# Mutating a nanobody against a Nitrososphaerota response regulator

The target was a response regulator from Nitrososphaerota, possibly one domain of it: MATANKIRVLIIDDNEDVTEAVSDYIESIGDSCTSVNDGKQGLEVIKKEGHNYDAIILDLAMPDFSGYQVLESLKNQGLIEPNNIIIFTASSILDKDVQELMLIGIKTILPKPLSLEHLDETINRFRH

The starting nanobody (numbered sequentially): EVQLVESGGGLVQAGGSLRLSCVASGITISFGPNAWYRQPPGNERDWVATIFSDKTAYADSVKGRFTVSRDNAKNTLYLQMNSLEPEDTATYYCWDFWDKIWGQGTLVTVSS

A model of the two together, with the target as the first chain:
Amino acid sequence: MATANKIRVLIIDDNEDVTEAVSDYIESIGDSCTSVNDGKQGLEVIKKEGHNYDAIILDLAMPDFSGYQVLESLKNQGLIEPNNIIIFTASSILDKDVQELMLIGIKTILPKPLSLEHLDETINRFRH
Amino acid sequence: EVQLVESGGGLVQAGGSLRLSCVASGITISFGPNAWYRQPPGNERDWVATIFSDKTAYADSVKGRFTVSRDNAKNTLYLQMNSLEPEDTATYYCWDFWDKIWGQGTLVTVSS
């Protein structure tokens, strides 16, 4: 007998409207979502509690401490792959930068604006 | 039995075109990040192209000549290769980033 697990998501994005929209959707489908609106705080949550989440959604363009800085710190500590990191960004990304992000072990990149279809498909891949 | 199976390789003259297919079984490749790599004879695997969500990214050496696409209904990734050059000669591999699975490869030989 197999049962689908409840997916636990952490979203790190300085835009409170974005984190609220993502959180509201995820909770509406029966999963859980924790929001962090600061890059440096997001990094500390990953380092301390990352094992509590099935997926971590990370924005790249945050003020003061960017998602790129979060990724660099995680990479230096071997914490990219264990934390199932999904990039969620409006930023234009050069083709070679896409390859570099995938090589460091992120799970995927989701473009903004929010696509519920793409978000749902991505979250469901963590269900067993 | 999760696998990726490439096909469509062969011998083609410079300037020609080929379309490669990669059929996935045991996994779904819709929306997930998938890529094509190639391994020229005697060399390491080089990145060719990635598809992720509705977006694509290409290595500089193939941009404008190659197009990666996906047919979700057929669970199949494609690589359309146009304006082929002898330097494109390689075994082409399909890669799934999510499950970390390689295909077996399909050989493309471009003659001058």

All structures and effects here are model predictions, untested by experiment.

## The CDR loops and the target's helices

The first step paired T56R with A57L in the binder's CDR2, where Thr56 grazed the target's Asp95 and Ala57 rested against its Asp95 and Val98. Predicted affinity fell sharply, and the variant could not be docked convincingly. Leucine may have crowded the target helix, although the mutations were not separated here.

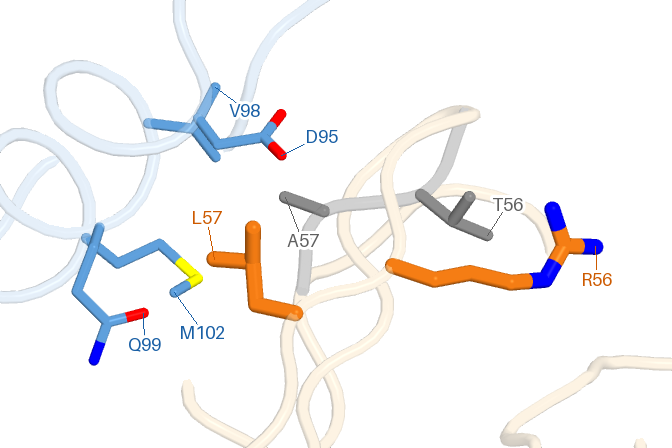
T56R and A57L near the target's Asp95 and Val98, with old side chains gray, new ones orange and target residues blue. In every panel, a dashed line is a polar contact in that particular model; the text goes by what most predictions agree on, which may be fewer bonds.

Step 2 tried F31Q in CDR1, replacing a ring that lay against the target's Glu117, His118 and Glu121. Predicted affinity held steady, and the mutation was not kept. Glutamine hydrogen-bonded to the target's Glu121, Thr122 and His118 backbone, apparently an even trade for aromatic packing on this polar helix.

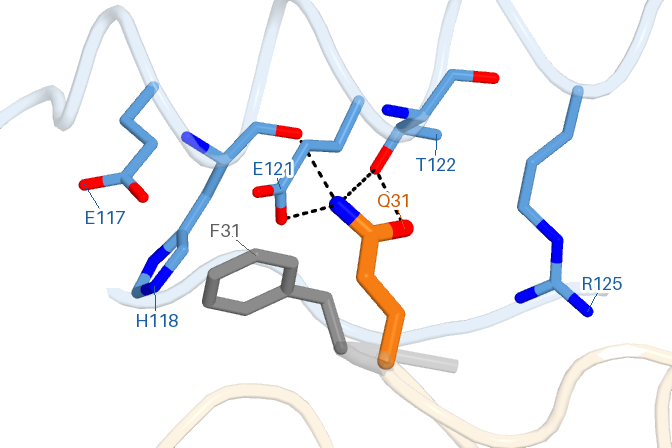
F31Q beside the target's His118, Glu121 and Thr122.

Step 3 combined S53T in CDR2 with F97Y in CDR3. Ser53 had touched the target's Pro111 and hydrogen-bonded to its His118, while Phe97 leaned on its Met102. Predicted affinity rose, and this variant became the parent sequence. Thr53 nestled against both of serine's partners without the hydrogen bond. Tyr97 kept Met102 and added a hydrogen bond to the target's Gln99. Either small addition, methyl or hydroxyl, could have helped.

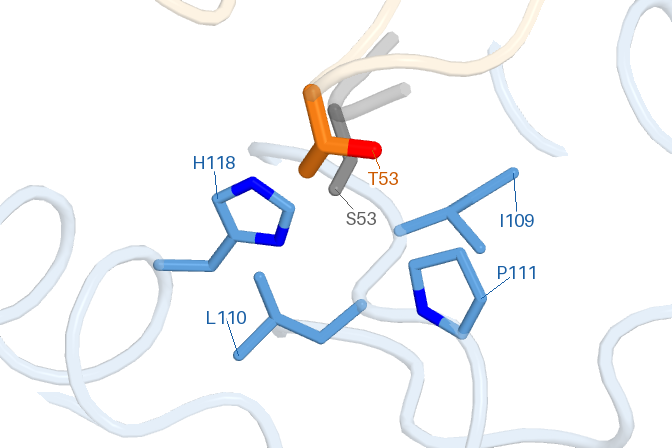
S53T beside the target's Pro111 and His118.

In step 4, T56S and A57V altered the binder's glancing contact with the target's Asp95 and its closer one with Asp95 and Val98. Predicted affinity fell. Both new residues kept those partners, but the binder's Phe31 lost the target's Glu117 and His118, and its Thr53 lost the target's Pro111. The binder may have shifted slightly.

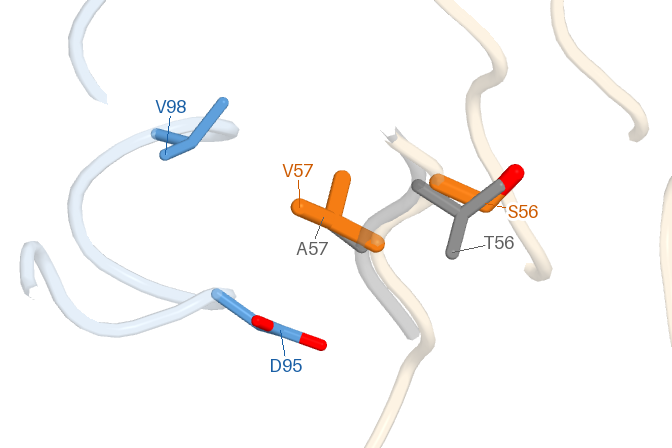
T56S and A57V near the target's Asp95 and Val98.

## Around the target's Ile109 strand

Step 5 introduced G32H and F52K. The binder's Gly32 had a backbone hydrogen bond to the target's Arg125, and Phe52 covered the target's Val98 and Ile109. The result was a steep fall in predicted affinity, with no reliable binding arrangement. Burying a charge on hydrophobic side chains is costly, and histidine may not have fitted in glycine's place.

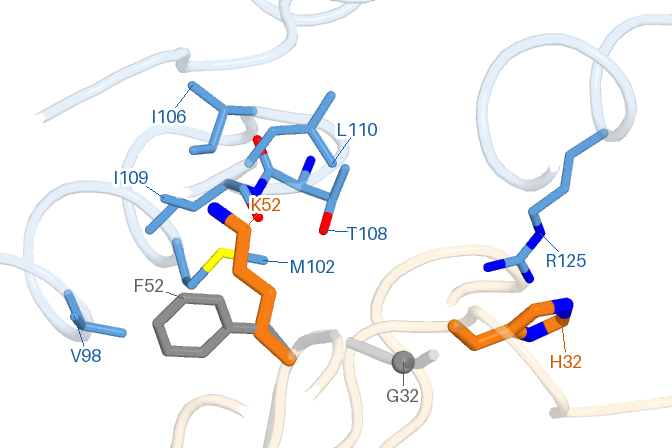
G32H and F52K laid onto the parent's pose, near the target's Val98, Ile109 and Arg125.

Step 6 made F31Y and P33L in CDR1. Phe31 lay along the target's Glu117, His118 and Glu121, and Pro33 touched its Met102 and Thr108. Predicted affinity fell far below that of the parent sequence, and the model found no trustworthy complex. Losing a compact, rigid proline could have disturbed the loop, but the tyrosine could not be cleared.

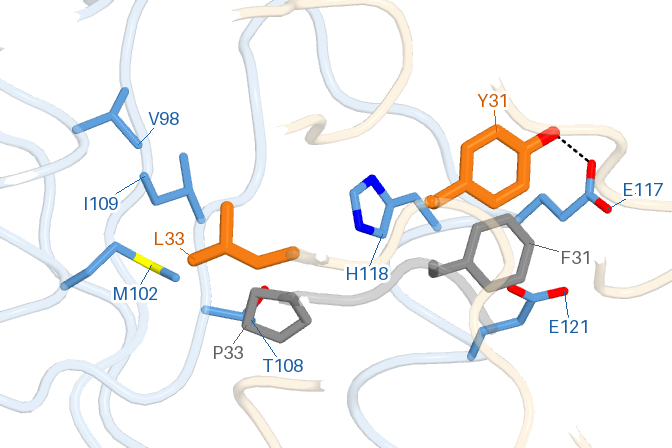
F31Y and P33L near the target's Met102, Thr108, His118 and Glu121.

Step 7 was F52V alone, shrinking the binder side chain that covered the target's Val98 and Ile109. Predicted affinity rose, giving a new parent sequence. Valine kept both partners and also reached the target's Met102, while the binder's Thr53 gained a hydrogen bond to the Ile109 backbone. Some contacts elsewhere were lost, but a smaller hydrophobic residue probably let CDR2 settle closer to the strand.

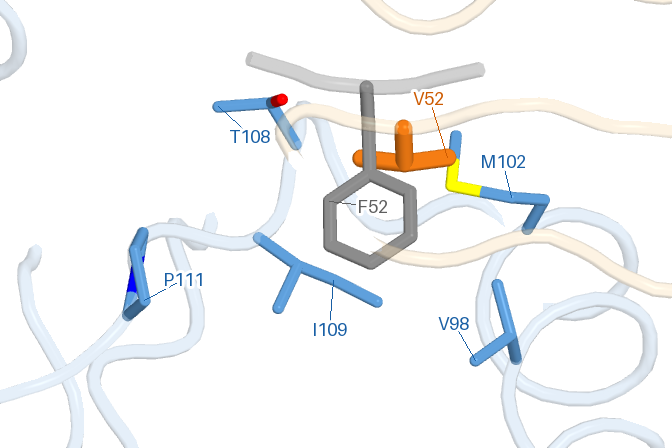
F52V among the target's Val98, Met102 and Ile109.

## CDR2 between the target's Asp95 and Pro111

Step 8 tested T56R by itself, at a binder position that only brushed the target's Asp95. Predicted affinity was essentially unchanged, so threonine stayed. Arginine remained peripheral and formed no salt bridge. This pointed to A57L as the likelier problem in step 1, though the parent sequence had since changed.

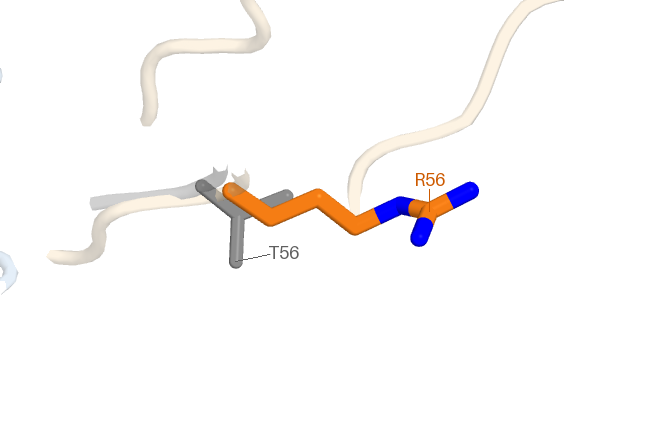
T56R, with no target residue close enough to draw.

Step 9 joined T28I to A57D. The binder's Thr28 hydrogen-bonded through its backbone to the target's Arg125, and Ala57 now only skimmed the target's Asp95, Val98 and Gln99. There was no real change in predicted affinity, and neither mutation was retained. Ile28 preserved the bond, which needed no particular side chain. Asp57 hydrogen-bonded to the Gln99 backbone, but the binder's Thr53 lost its bond to the target's Ile109, perhaps offsetting any gain.

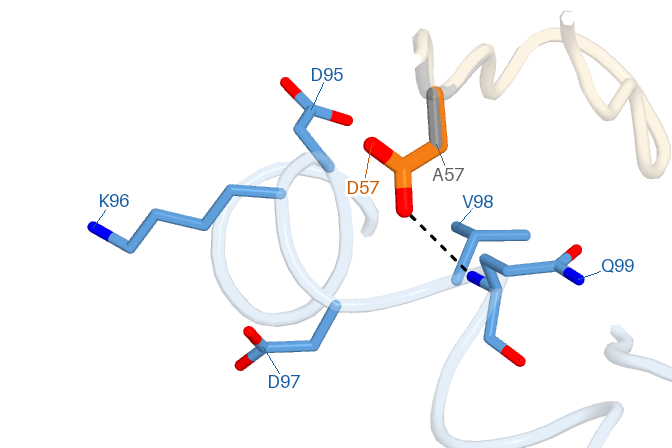
A57D beside the target's Asp95, Val98 and Gln99.

D54T and K55I made up step 10. The binder's Asp54 had rested on the target's Pro111, while Lys55 touched the target's Ser91, Ile93 and Val98 and hydrogen-bonded to the Ser91 backbone. Predicted affinity rose, and both mutations entered the parent sequence. Ile55 lay against the target's Ile109 and Pro111, and Thr54 made only light contact. The binder also regained Tyr58's backbone hydrogen bond and Lys63's salt bridge to the target's Asp95. Extra hydrophobic coverage was a plausible cause, as was removing an aspartate from beside an acidic helix.

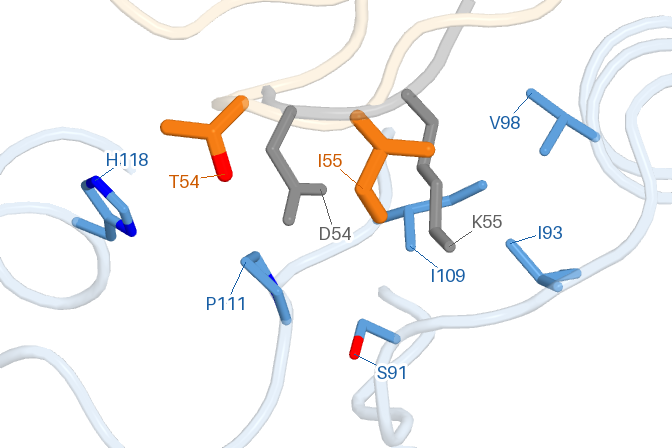
D54T and K55I near the target's Ile109, Pro111 and His118.

## The target's C-terminal helix and neighboring strand

Step 11 made W98Q in CDR3. Trp98 had spanned the target's Lys107, Thr108, Thr122, Arg125 and Phe126, with a backbone hydrogen bond to Lys107. Predicted affinity fell. Glutamine touched and hydrogen-bonded to Arg125 alone, which apparently could not replace a broad ring bridging strand and helix.

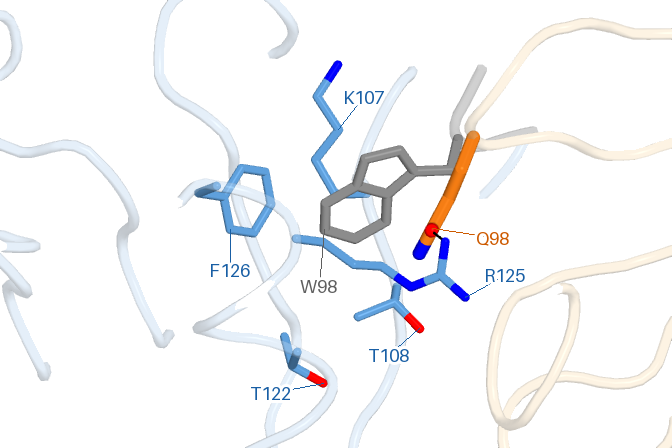
W98Q near the target's Lys107, Thr108, Arg125 and Phe126.

Step 12 brought T54V and A57V. The binder's Thr54 grazed the target's Pro111 and His118, and Ala57 sat against its Asp95 and Val98. Predicted affinity stayed level, and the parent sequence stood. Val54 leaned on His118 and Val57 kept alanine's partners, while the binder's Ile55 lost the target's Ile109. Valine at 57 was thus tolerable in this setting, so step 4 did not reflect a simple size limit.

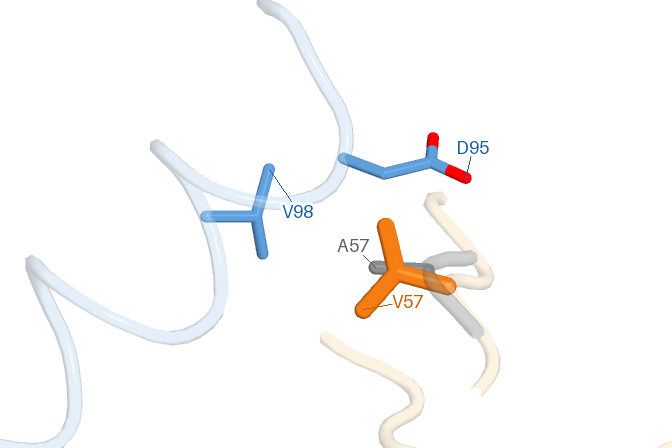
A57V beside the target's Asp95 and Val98.

Step 13 changed two binder residues with I29N and V52N. Ile29 had scarcely reached the target's Arg125, and Val52 now rested on its Thr108 and Ile109. Predicted affinity fell heavily. Asn29 hydrogen-bonded to the target's Asn124 backbone, and Asn52 to Thr108 and the Ile109 backbone, but the binder's Phe31 lost the target's Glu117 and His118. The new bonds may not have repaid the cost of burying polar groups, or Ile29 may have been supporting CDR1.

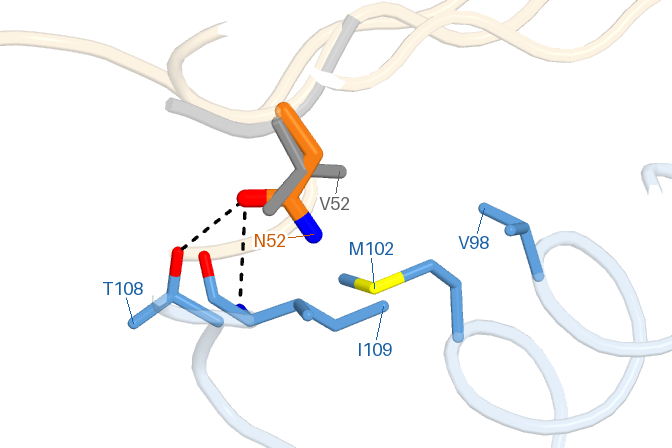
V52N among the target's Val98, Thr108 and Ile109.

In step 14, F31L replaced the binder's ring on the target's Glu117, His118 and Glu121, and W98Y replaced the one stretching from the target's Lys107 to Phe126. A fall in predicted affinity followed. Leu31 kept His118 and Glu121, but Tyr98 reached only Arg125. The resemblance to step 11 suggested that even another aromatic could not fill tryptophan's role, though leucine may have contributed.

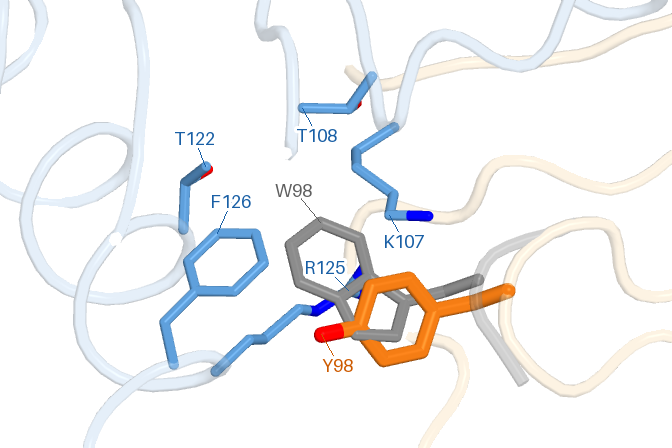
W98Y near the target's Lys107, Thr122, Arg125 and Phe126.

Step 15 combined G32L with the reversion T54D. The binder's Gly32 lay just within reach of the target's Arg125, and Thr54 brushed its Pro111 and His118. Predicted affinity fell. Leu32 pressed against Arg125, Asp54 only grazed His118, and the binder's Trp98 lost the target's Thr122. Either added bulk at 32 or the restored negative charge might have been responsible.

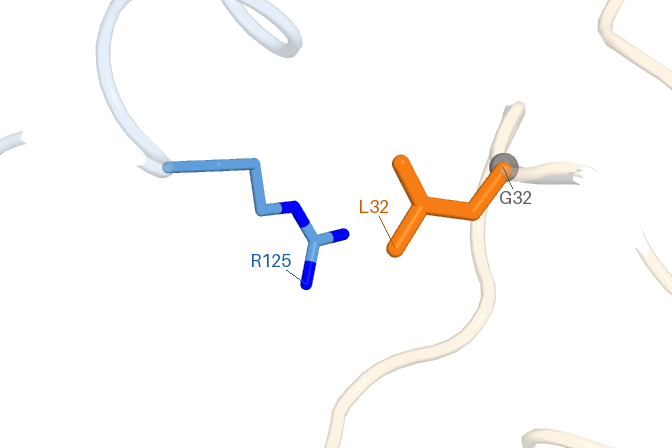
G32L beside the target's Arg125.

Step 16 applied Y58K and W98G. The binder's Tyr58 had a backbone hydrogen bond to the target's Asp95, and Trp98 filled the area around the target's Thr108, Arg125 and Phe126. Here predicted affinity fell as well. Lys58 kept the backbone bond, whereas Gly98 made no lasting contact, making the missing ring the likelier cause.

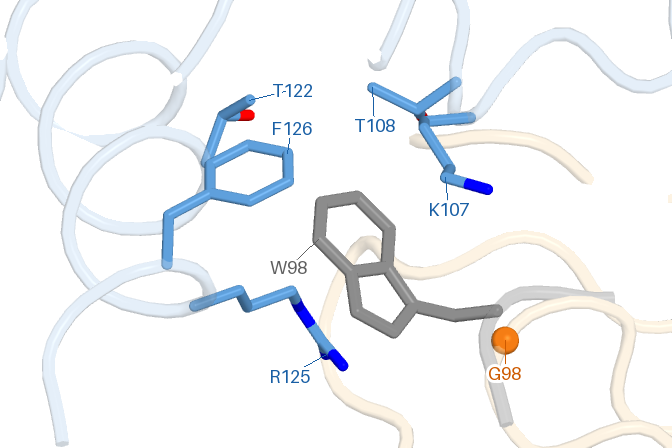
W98G near the target's Thr108, Arg125 and Phe126.

## Around the target's Met102

Step 17 introduced P33R and Y97R. Both original binder residues touched the target's Met102, with Pro33 also meeting its Thr108 and Tyr97 hydrogen-bonding to its Gln99. Predicted affinity fell drastically, and no dependable complex emerged. Long, charged side chains probably suited this hydrophobic spot poorly, although their effects were not separated.

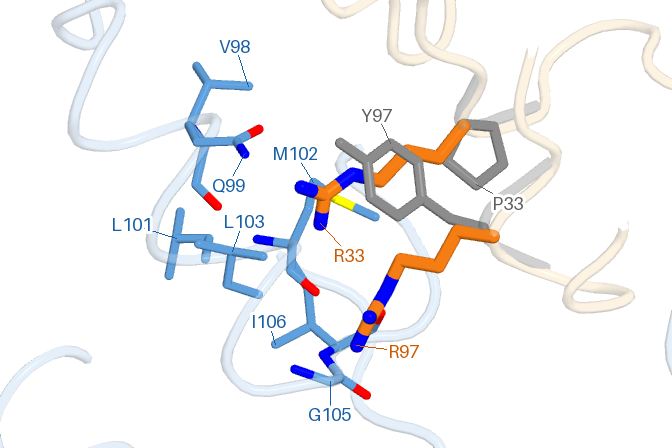
P33R and Y97R laid onto the parent's pose, near the target's Gln99, Met102 and Ile106.

Step 18 tried Y97N alone, removing the binder's ring from the target's Met102 and its hydroxyl from the target's Gln99. Predicted affinity hardly moved, and tyrosine was retained. Asparagine hydrogen-bonded to the target's Ile106 backbone instead, and the binder's Thr50 and Thr53 picked up the target's Val98 and Leu110, respectively. An aromatic residue was apparently optional here.

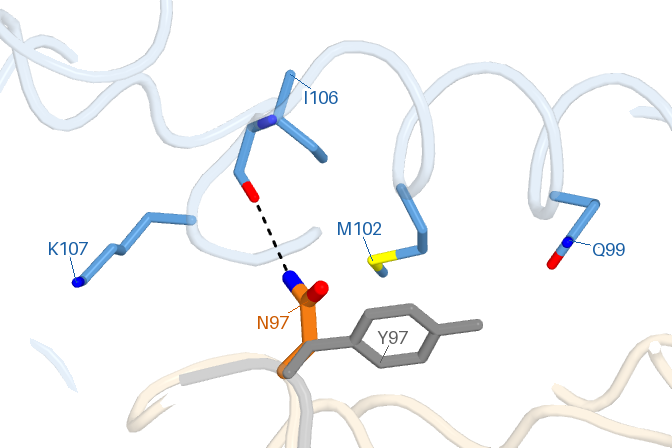
Y97N near the target's Gln99, Met102 and Ile106.

Step 19 paired V52P with T54E. The binder's Val52 sat on the target's Thr108 and Ile109, and Thr54 skimmed its Pro111 and His118. Predicted affinity fell. Pro52 touched the target's Val98 and Ile109 and Glu54 met His118, but the binder's Thr53 lost Pro111. Proline may have distorted CDR2, or the target's nearby glutamates may have repelled the new charge.

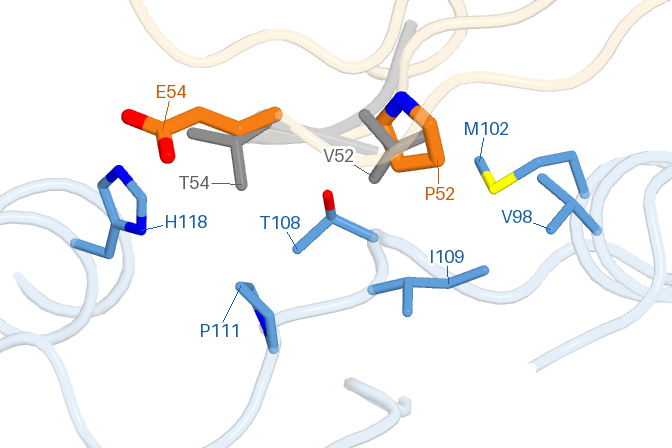
V52P and T54E near the target's Val98, Ile109, Pro111 and His118.

## What the predictions favor at this interface

The best design came from step 10 and carried F52V, S53T, D54T, K55I and F97Y, with a confidently modelled interface and predicted affinity far above that of the start: EVQLVESGGGLVQAGGSLRLSCVASGITISFGPNAWYRQPPGNERDWVATIVTTITAYADSVKGRFTVSRDNAKNTLYLQMNSLEPEDTATYYCWDYWDKIWGQGTLVTVSS

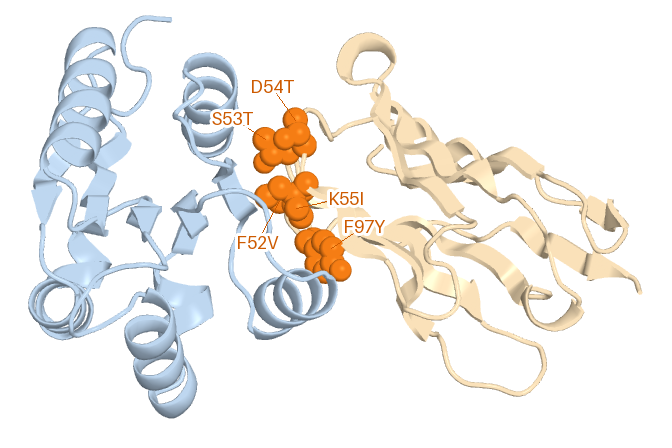
The final complex, with the target pale blue, the binder pale orange and side chains that differ from the start as orange spheres.

The predictions favored close hydrophobic coverage of the target's strand from Thr108 to Pro111. In the binder, that meant valine at 52, the only gain traced to a single mutation, alongside Thr53 bonding to the target's Ile109 backbone and Ile55 covering its Ile109 and Pro111. They also favored tryptophan at 98, bridging the target's Lys107 and Thr108 to its Thr122, Arg125 and Phe126, since every variant lacking it lost predicted affinity.

Polar contacts surrounded this core. The binder's Tyr37, Trp47 and Tyr97 hydrogen-bonded to the target's Gln99, its Lys63 and Lys100 paired with the target's Asp95 and Glu81, and the CDR1 backbone held the target's Arg125. These were present in the best model, but mostly not probed directly. Binder position 31 accepted phenylalanine or glutamine, 56 threonine or arginine, and 97 tyrosine or asparagine.

The warnings came from paired mutations and are less certain. The predictions favored keeping the binder's Gly32 and Pro33, and avoiding lysine, asparagine or proline at 52, acidic residues at 54, leucine at 57 and arginines facing the target's Met102. New hydrogen bonds alone were a poor guide to higher predicted affinity, especially where they replaced hydrophobic packing.